Scientist: The target is the SseB protein N-terminal domain-containing protein from Methanobrevibacter.

Target sequence: MEIKENNLKELIEKYMSIEETEENHEELHQLGHEIDHVIFDNNFYLVTHNDGEEKEIVSLIVGEDDEYFIPLYTDDEEVKEAIEIFKKEDSDAIFETEIVASTDILETYLDDDTFLGIAINPPKYDFVIFSQNVIEDHQDCC

Starting minibinder: RRRFREVGESSPEAEEVRREFAEVLRRFRAAGAKSEEGEILQRRLRFLLKLIHLLEAMYREARRR

Predicted complex (target, then binder):
């Protein structure tokens, strides 16, 4: 499994540069759909953590009751930068990486009510795919 | 259940925004992601996440001093 070149970072940066107004609604909708497609077609770095007992997937806790996003990283530079941030919060931790398909992560965690979705290159980027969108797409597909 | 390593530094300012995030998230789930209200709430959630990240970065910077 490998990380392929794509224009995902350019698309997300464009998305983030567009002001969220009613006037821009259609442009943001179309660009968001294009970004989703690129994410679904690609592999990413997943960060894991070993505390000496078990291997854990790194997650970003945001909501109440341990609701979380799973961060995925587009390339080696982005994942290394993120690990530097994680090490500042837990200097004793050992962080590792794996390459995963975005769709495998979504399919694995979609049945967990506390799973909010995947986030791309956080905290640098604010783009996420919400699990609710994926659930509703599954219901419509069939 | 799968084990998760939580990452994200809590700050007093970010805690208030996290409470709003939770409220908006409840409304988002009720509205459905494909509805017009759901799309608006989804963008609000992204904005709140951006604000959380900003406040945590500011908090981290302040602690270095």

Colleague: Every structure and binding outcome here is computed, not measured.

Scientist: Is predicted binding up, down or flat after R5F/R19E?

Colleague: Up, making this variant the incumbent. On the binder's strand, Arg5 forms a salt bridge with target Asp90. Phe5 gives that up but keeps the backbone pairing, and lies against target His49, Val58 and now Phe95. That largely nonpolar patch probably suits a ring. Position 19, in the first helix, has no lasting contact either way, though its contribution cannot be separated.

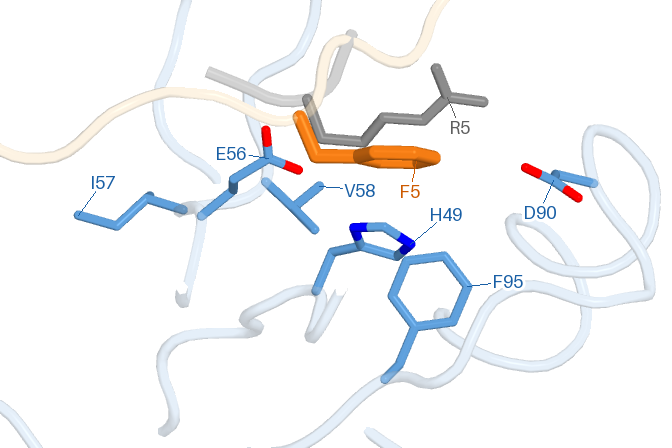
R5F, with the old side chain gray, the new one orange, and target residues including His49, Val58, Asp90 and Phe95 blue. These views use one predicted model apiece and draw its polar contacts as dashes; the text goes by what most predictions agree on, which may be fewer bonds.

Scientist: True or false: adding R43H/R46V is predicted to outperform the incumbent.

Colleague: False, it is expected to underperform and is set aside. In the binder's second helix, Arg46 rests against target Phe127, Val128 and Phe130 and hydrogen-bonds to the Val128 backbone. Val46 reaches only Asp126 and Phe130, and its side chain cannot donate that bond. His43 keeps target Glu20 but loses arginine's contacts with Tyr15 and His25. Either edit could be responsible.

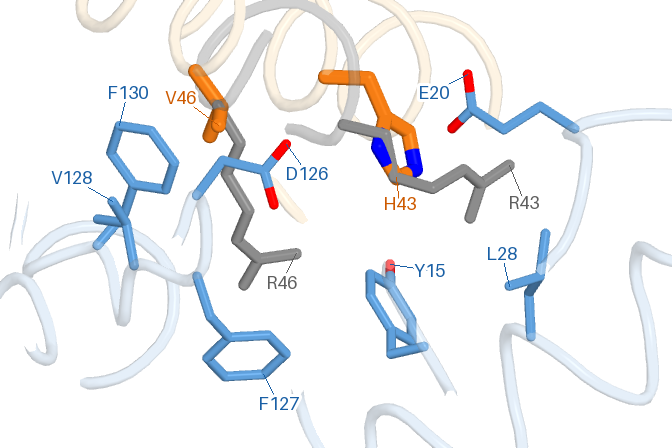
R43H/R46V near target Tyr15, Glu20, Phe127, Val128 and Phe130.

Scientist: Is F47K modelled as a stronger binder than the incumbent, or a weaker one?

Colleague: Stronger, and it carries forward. Phe47, in the second helix, has no consistent partner, whereas Lys47 forms a salt bridge with target Glu20. This lone edit earns the credit, probably by placing a positive charge beside an acidic loop.

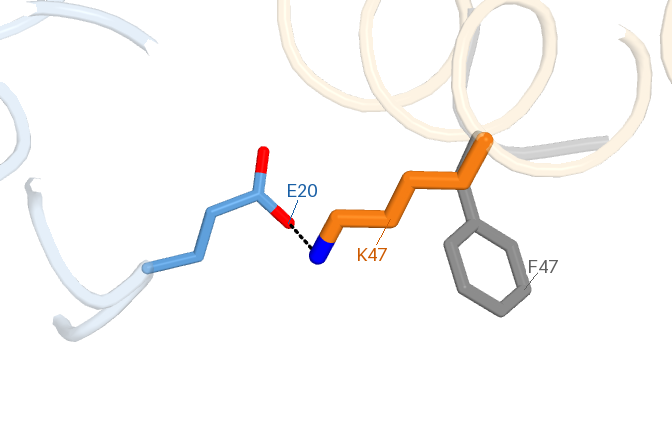
F47K beside target Glu20.

Scientist: Up, down or flat after F5V/I52V?

Colleague: Sharply down in the prediction, so the incumbent stays. Val5 loses the ring's packing against target His49, Val58 and Phe95, along with the backbone bond to Ile57. Valine seems too small for this patch. Shortening Ile52 in the second helix removes only a glancing contact with target Val62, so position 5 is the likelier cause.

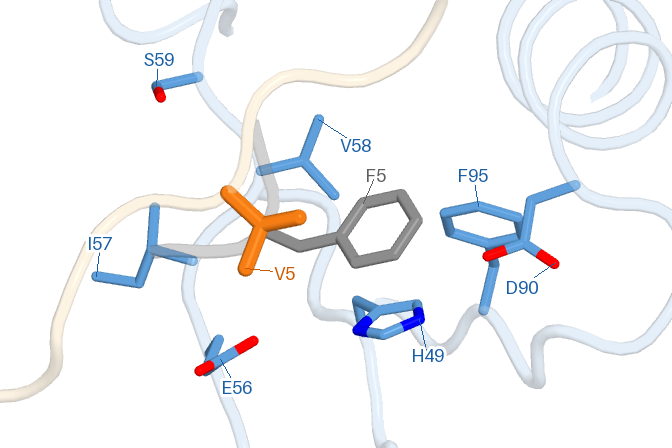
F5V among target His49, Ile57, Val58 and Phe95.

Scientist: True or false: R2T/E39Q would beat the incumbent.

Colleague: False, predicted binding is weaker. In the binder's opening loop, Arg2 grazes target Tyr109 and Thr2 grazes Ile57. In the second helix, Glu39 and Gln39 both hydrogen-bond to target His29. Binder Arg46 loses its packing against Val128, but the contacts offer no clear explanation.

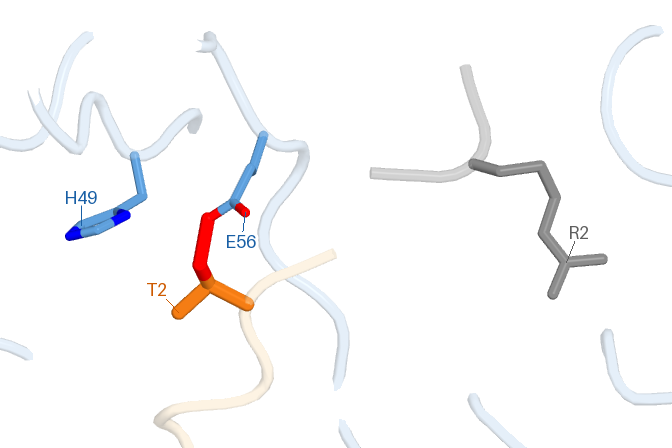
R2T near target His49 and Glu56, with the old binder laid onto the new pose.

Scientist: Which describes E9A/R43H, stronger or weaker?

Colleague: Stronger by prediction, and it becomes the incumbent. Ala9 removes a negative charge from a binder loop close to target Glu89, plausibly easing repulsion. His43 gives up arginine's salt bridge with target Glu20 but still lies against Tyr15 and Leu28, and hydrogen-bonds to Tyr15. Binder Lys47 also gains contacts with target Met16 and Ile18. Neither edit is isolated, but R43H now appears in both a gain and a loss, which casts suspicion on its earlier partner, R46V.

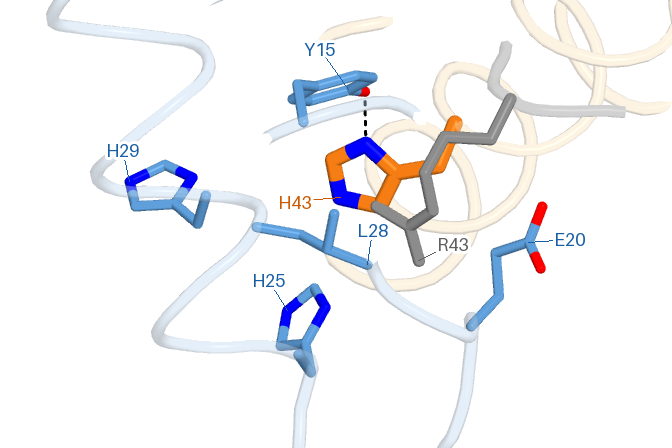
R43H among target Tyr15, Glu20, His25 and Leu28.

Scientist: Where does binding go after A33G/K34G: up, down or flat?

Colleague: It is computed to stay flat, so neither edit is kept. This binder loop loses Ala33's packing against target Gln132 and Asn133, and Lys34's salt bridge with Asp137. Gly33 retains a backbone hydrogen bond to Glu136. The two side chains apparently add little overall.

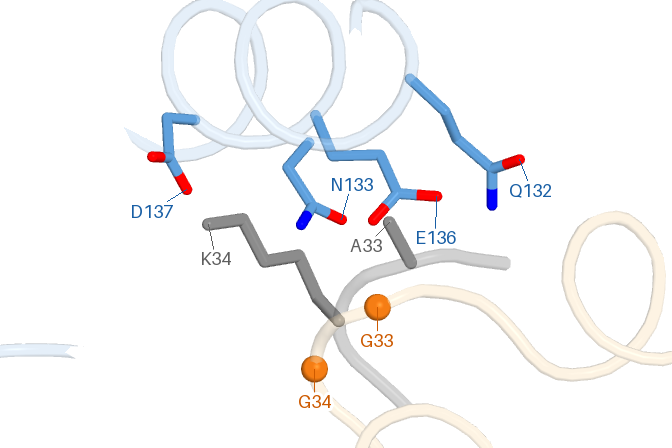
A33G/K34G beside target Gln132, Asn133, Glu136 and Asp137.

Scientist: True or false: E6R/L49V would outperform the incumbent.

Colleague: True in the prediction, and both edits carry forward. The local contacts do not explain it: strand position 6 lies against target Ile61 before and after, and position 49 in the second helix keeps Phe69 and Val128. Elsewhere, binder Arg1 gains a salt bridge with Asp111, Arg2 a hydrogen bond to Tyr109, and Phe21 packing against Leu116. Replacing an acid with a base may suit this acidic target.

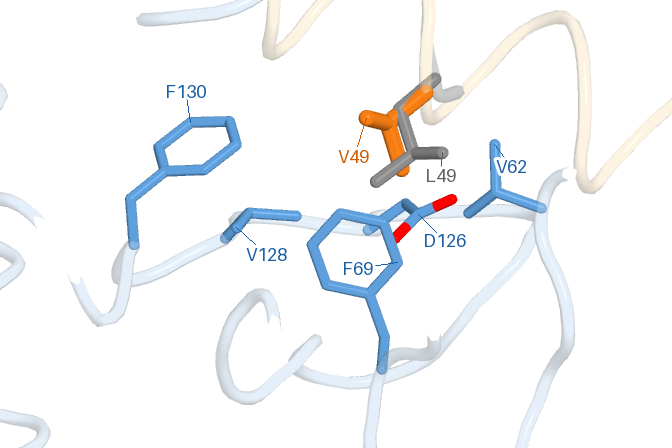
L49V near target Val62, Phe69 and Val128.

Scientist: Would R2K/H43L be a stronger binder or a weaker one?

Colleague: A weaker one, as modelled. In the incumbent, Arg2 contacts target Ile57, Glu98 and Tyr109, while Lys2 only brushes Tyr109. Leu43 still fits against target Tyr15 and Leu28 but cannot make histidine's hydrogen bonds to Tyr15 and His25. Binder Lys47 also loses its salt bridge with Glu20. Lost polar contacts at either site could account for the decline.

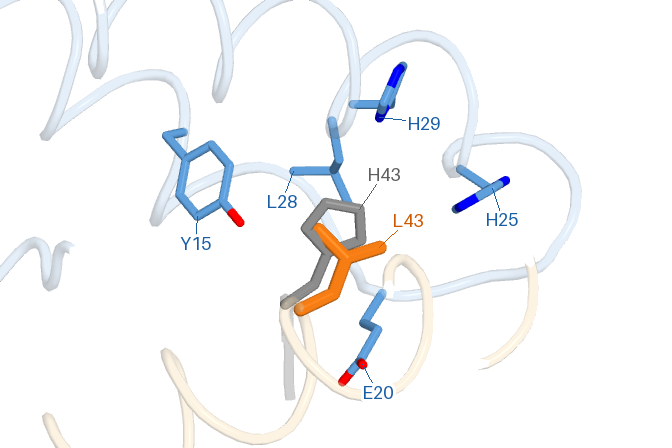
H43L among target Tyr15, Glu20, His25 and Leu28.

Scientist: Up, down or flat with V7A/H53S?

Colleague: Predicted binding is far down. Val7 pairs the binder's strand with the backbone of target Ser59 and Ile61 and nestles against Leu60 and Phe86, whereas Ala7 merely skims Ile61. His53, in the second helix, lies against target Leu60, Pro122 and Pro123 and hydrogen-bonds to Asp126. Ser53 reaches only Tyr125 and the Pro123 backbone. Both smaller residues sacrifice packing, and either could dominate the loss.

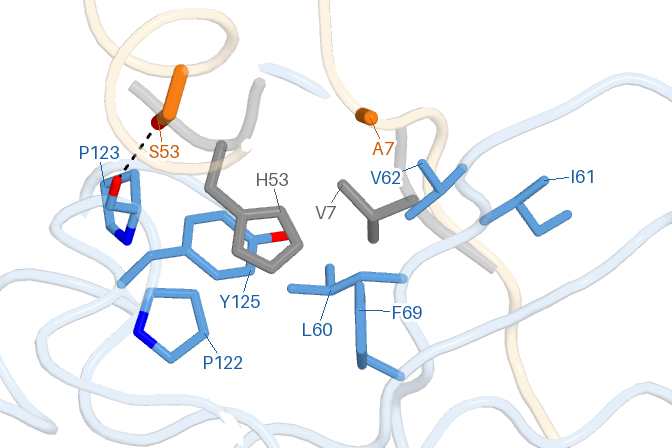
V7A/H53S near target Leu60, Ile61, Pro122, Pro123 and Tyr125.

Scientist: True or false: R1H/R63Q would bind better than the incumbent.

Colleague: False, the two are predicted to tie, and the incumbent stays. At the binder's tip, His1 keeps arginine's contacts with target Thr108 and Tyr109, and replaces the Asp111 salt bridge with a hydrogen bond. At the end of the second helix, Gln63 loses a salt bridge with target Glu89. Such charge pairs may be worth little when exposed to water.

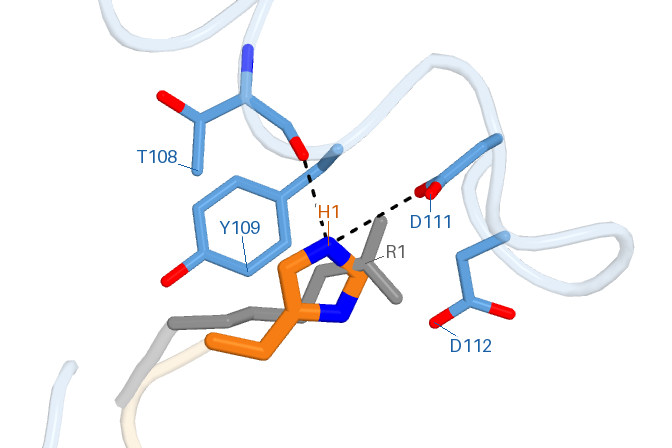
R1H beside target Thr108, Tyr109 and Asp111.

Scientist: Is K34S stronger or weaker?

Colleague: Neither; it is expected to bind equivalently and is not kept. Ser34 retains the backbone hydrogen bond to target Glu136 while losing lysine's links to Asn133 and Asp137. As with glycine here, the lysine side chain looks dispensable.

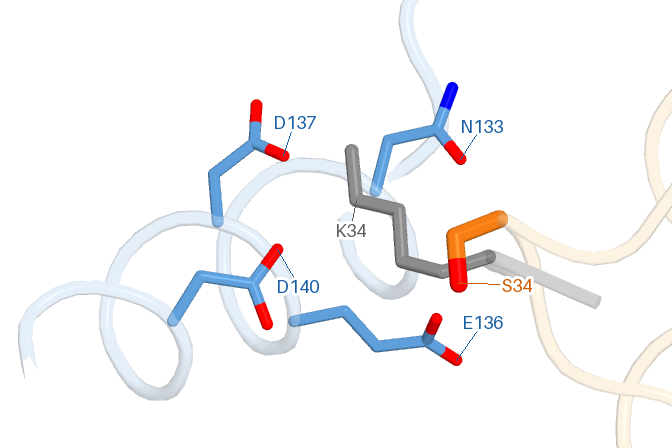
K34S near target Asn133, Glu136 and Asp137.

Scientist: And after R6K/G32R, is binding up, down or flat?

Colleague: Flat by computation, leaving the incumbent in place. Lys6 preserves both the positive charge and the packing against target Ile61, so it seems a fair substitute. In the loop between the binder's helices, Arg32 hardly reaches target Glu136, just like Gly32, and its added charge finds no firm partner.

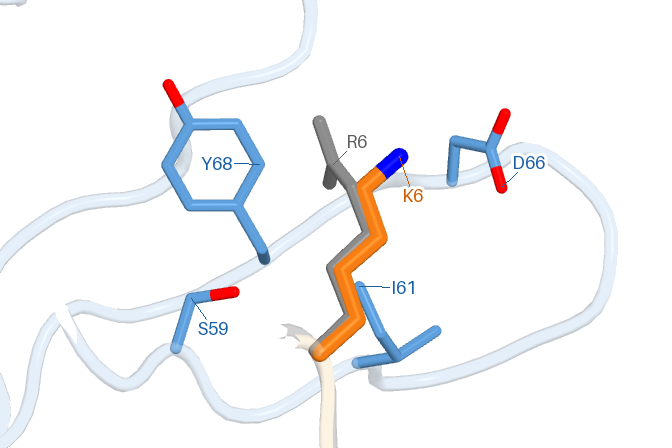
R6K near target Ser59, Ile61, Asp66 and Tyr68.

Scientist: True or false: R2K/F5I would outperform the incumbent.

Colleague: False, it is predicted to fall far short. Ile5 still finds nonpolar partners, including target Val58 and Phe95, but loses His49 and the backbone bond to Ile57. The pairing slips, with binder Arg1 now bonding to Ile57 and Arg3 to Ser59. Lys2 forms a salt bridge with target Asp112 instead of Glu98. The ring may help hold the strand in register, although R2K has now featured in two weaker variants.

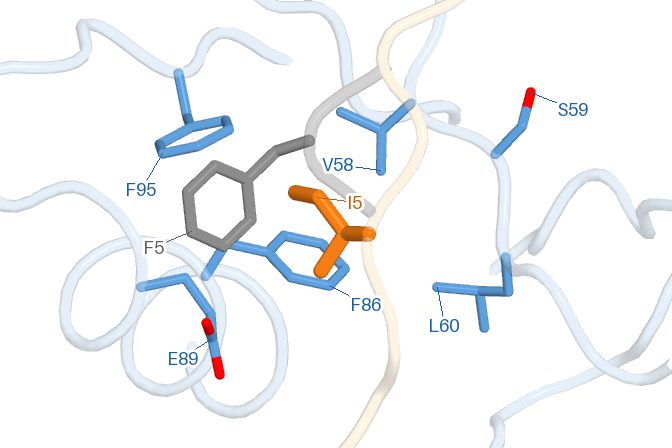
F5I near target Val58, Leu60, Phe86 and Phe95, with the old binder laid onto the new pose.

Scientist: Which fits F28I/L45P, stronger or weaker?

Colleague: Much weaker, as modelled. Phe28 in the first helix and Leu45 in the second both press against target Phe130. Ile28 keeps that contact but loses Gln132, while Pro45 meets Asp126 instead. Neighbouring binder Arg46 loses its hydrogen bonds to Tyr15 and Val128. Proline lacks the backbone hydrogen a helix needs, so distortion is plausible, though F28I may contribute.

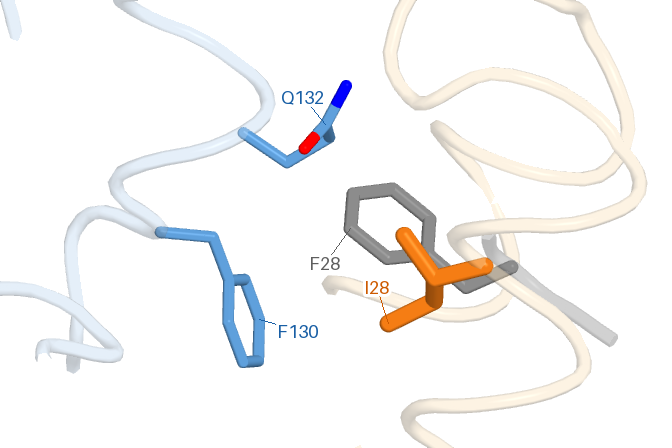
F28I beside target Phe130 and Gln132.

Scientist: Up, down or flat after F5G/K50A?

Colleague: Steeply down in the prediction. Gly5 loses both the ring's packing and the backbone pairing with target Ile57 and Ser59, and its flexibility probably loosens the strand. In the second helix, Ala50 keeps target Asp126 but loses lysine's contact with Met16 and hydrogen bond to the Lys124 backbone. Both edits may matter.

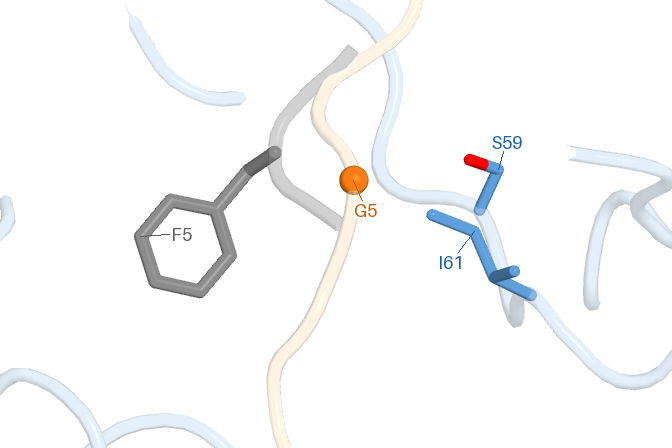
F5G near target Ser59 and Ile61, with the old binder laid onto the new pose.

Scientist: Which variant ranks best overall?

Colleague: The incumbent, carrying R5F/E6R/E9A/R19E/R43H/F47K/L49V. It is predicted to bind far better than the start, and its interface is modelled with confidence.

Final sequence: RRRFFRVGASSPEAEEVREEFAEVLRRFRAAGAKSEEGEILQHRLRKLVKLIHLLEAMYREARRR

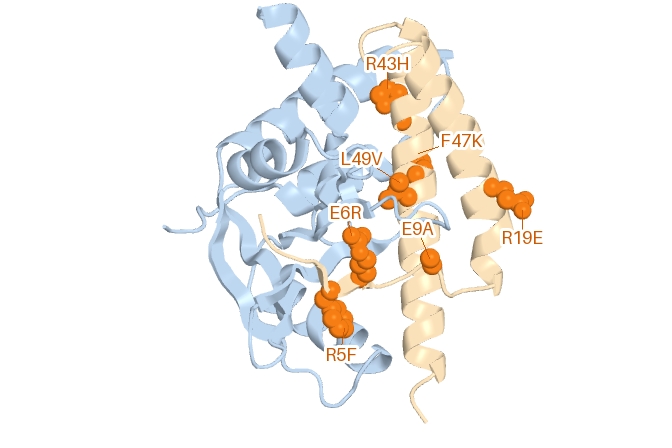
The final complex, with the target pale blue, the binder pale orange, and side chains that differ from the start as orange spheres.

Scientist: What does this target want from a binder?

Colleague: The predictions favor a strand paired with target Ile57, Ser59 and Ile61, with aromatic Phe5 against His49, Val58 and Phe95, and nonpolar Val7 against Leu60 and Phe86. On the helices, they favor hydrophobic Phe28 and Leu45 around target Phe130, and side chains that both pack and hydrogen-bond: His43, Arg46, Lys50 and His53. Charges should suit the acidic surface, with Lys47 facing target Glu20, probably a base at position 6 and no acid at 9, and arginine retained at 2. Of these preferences, only Lys47 rests on a single edit.

Binder positions 1, 32 to 34 and 63 tolerate the replacements tried. The predictions argue against glycine or beta-branched residues at 5, shrinking positions 7, 46, 50 and 53, and proline within the second helix.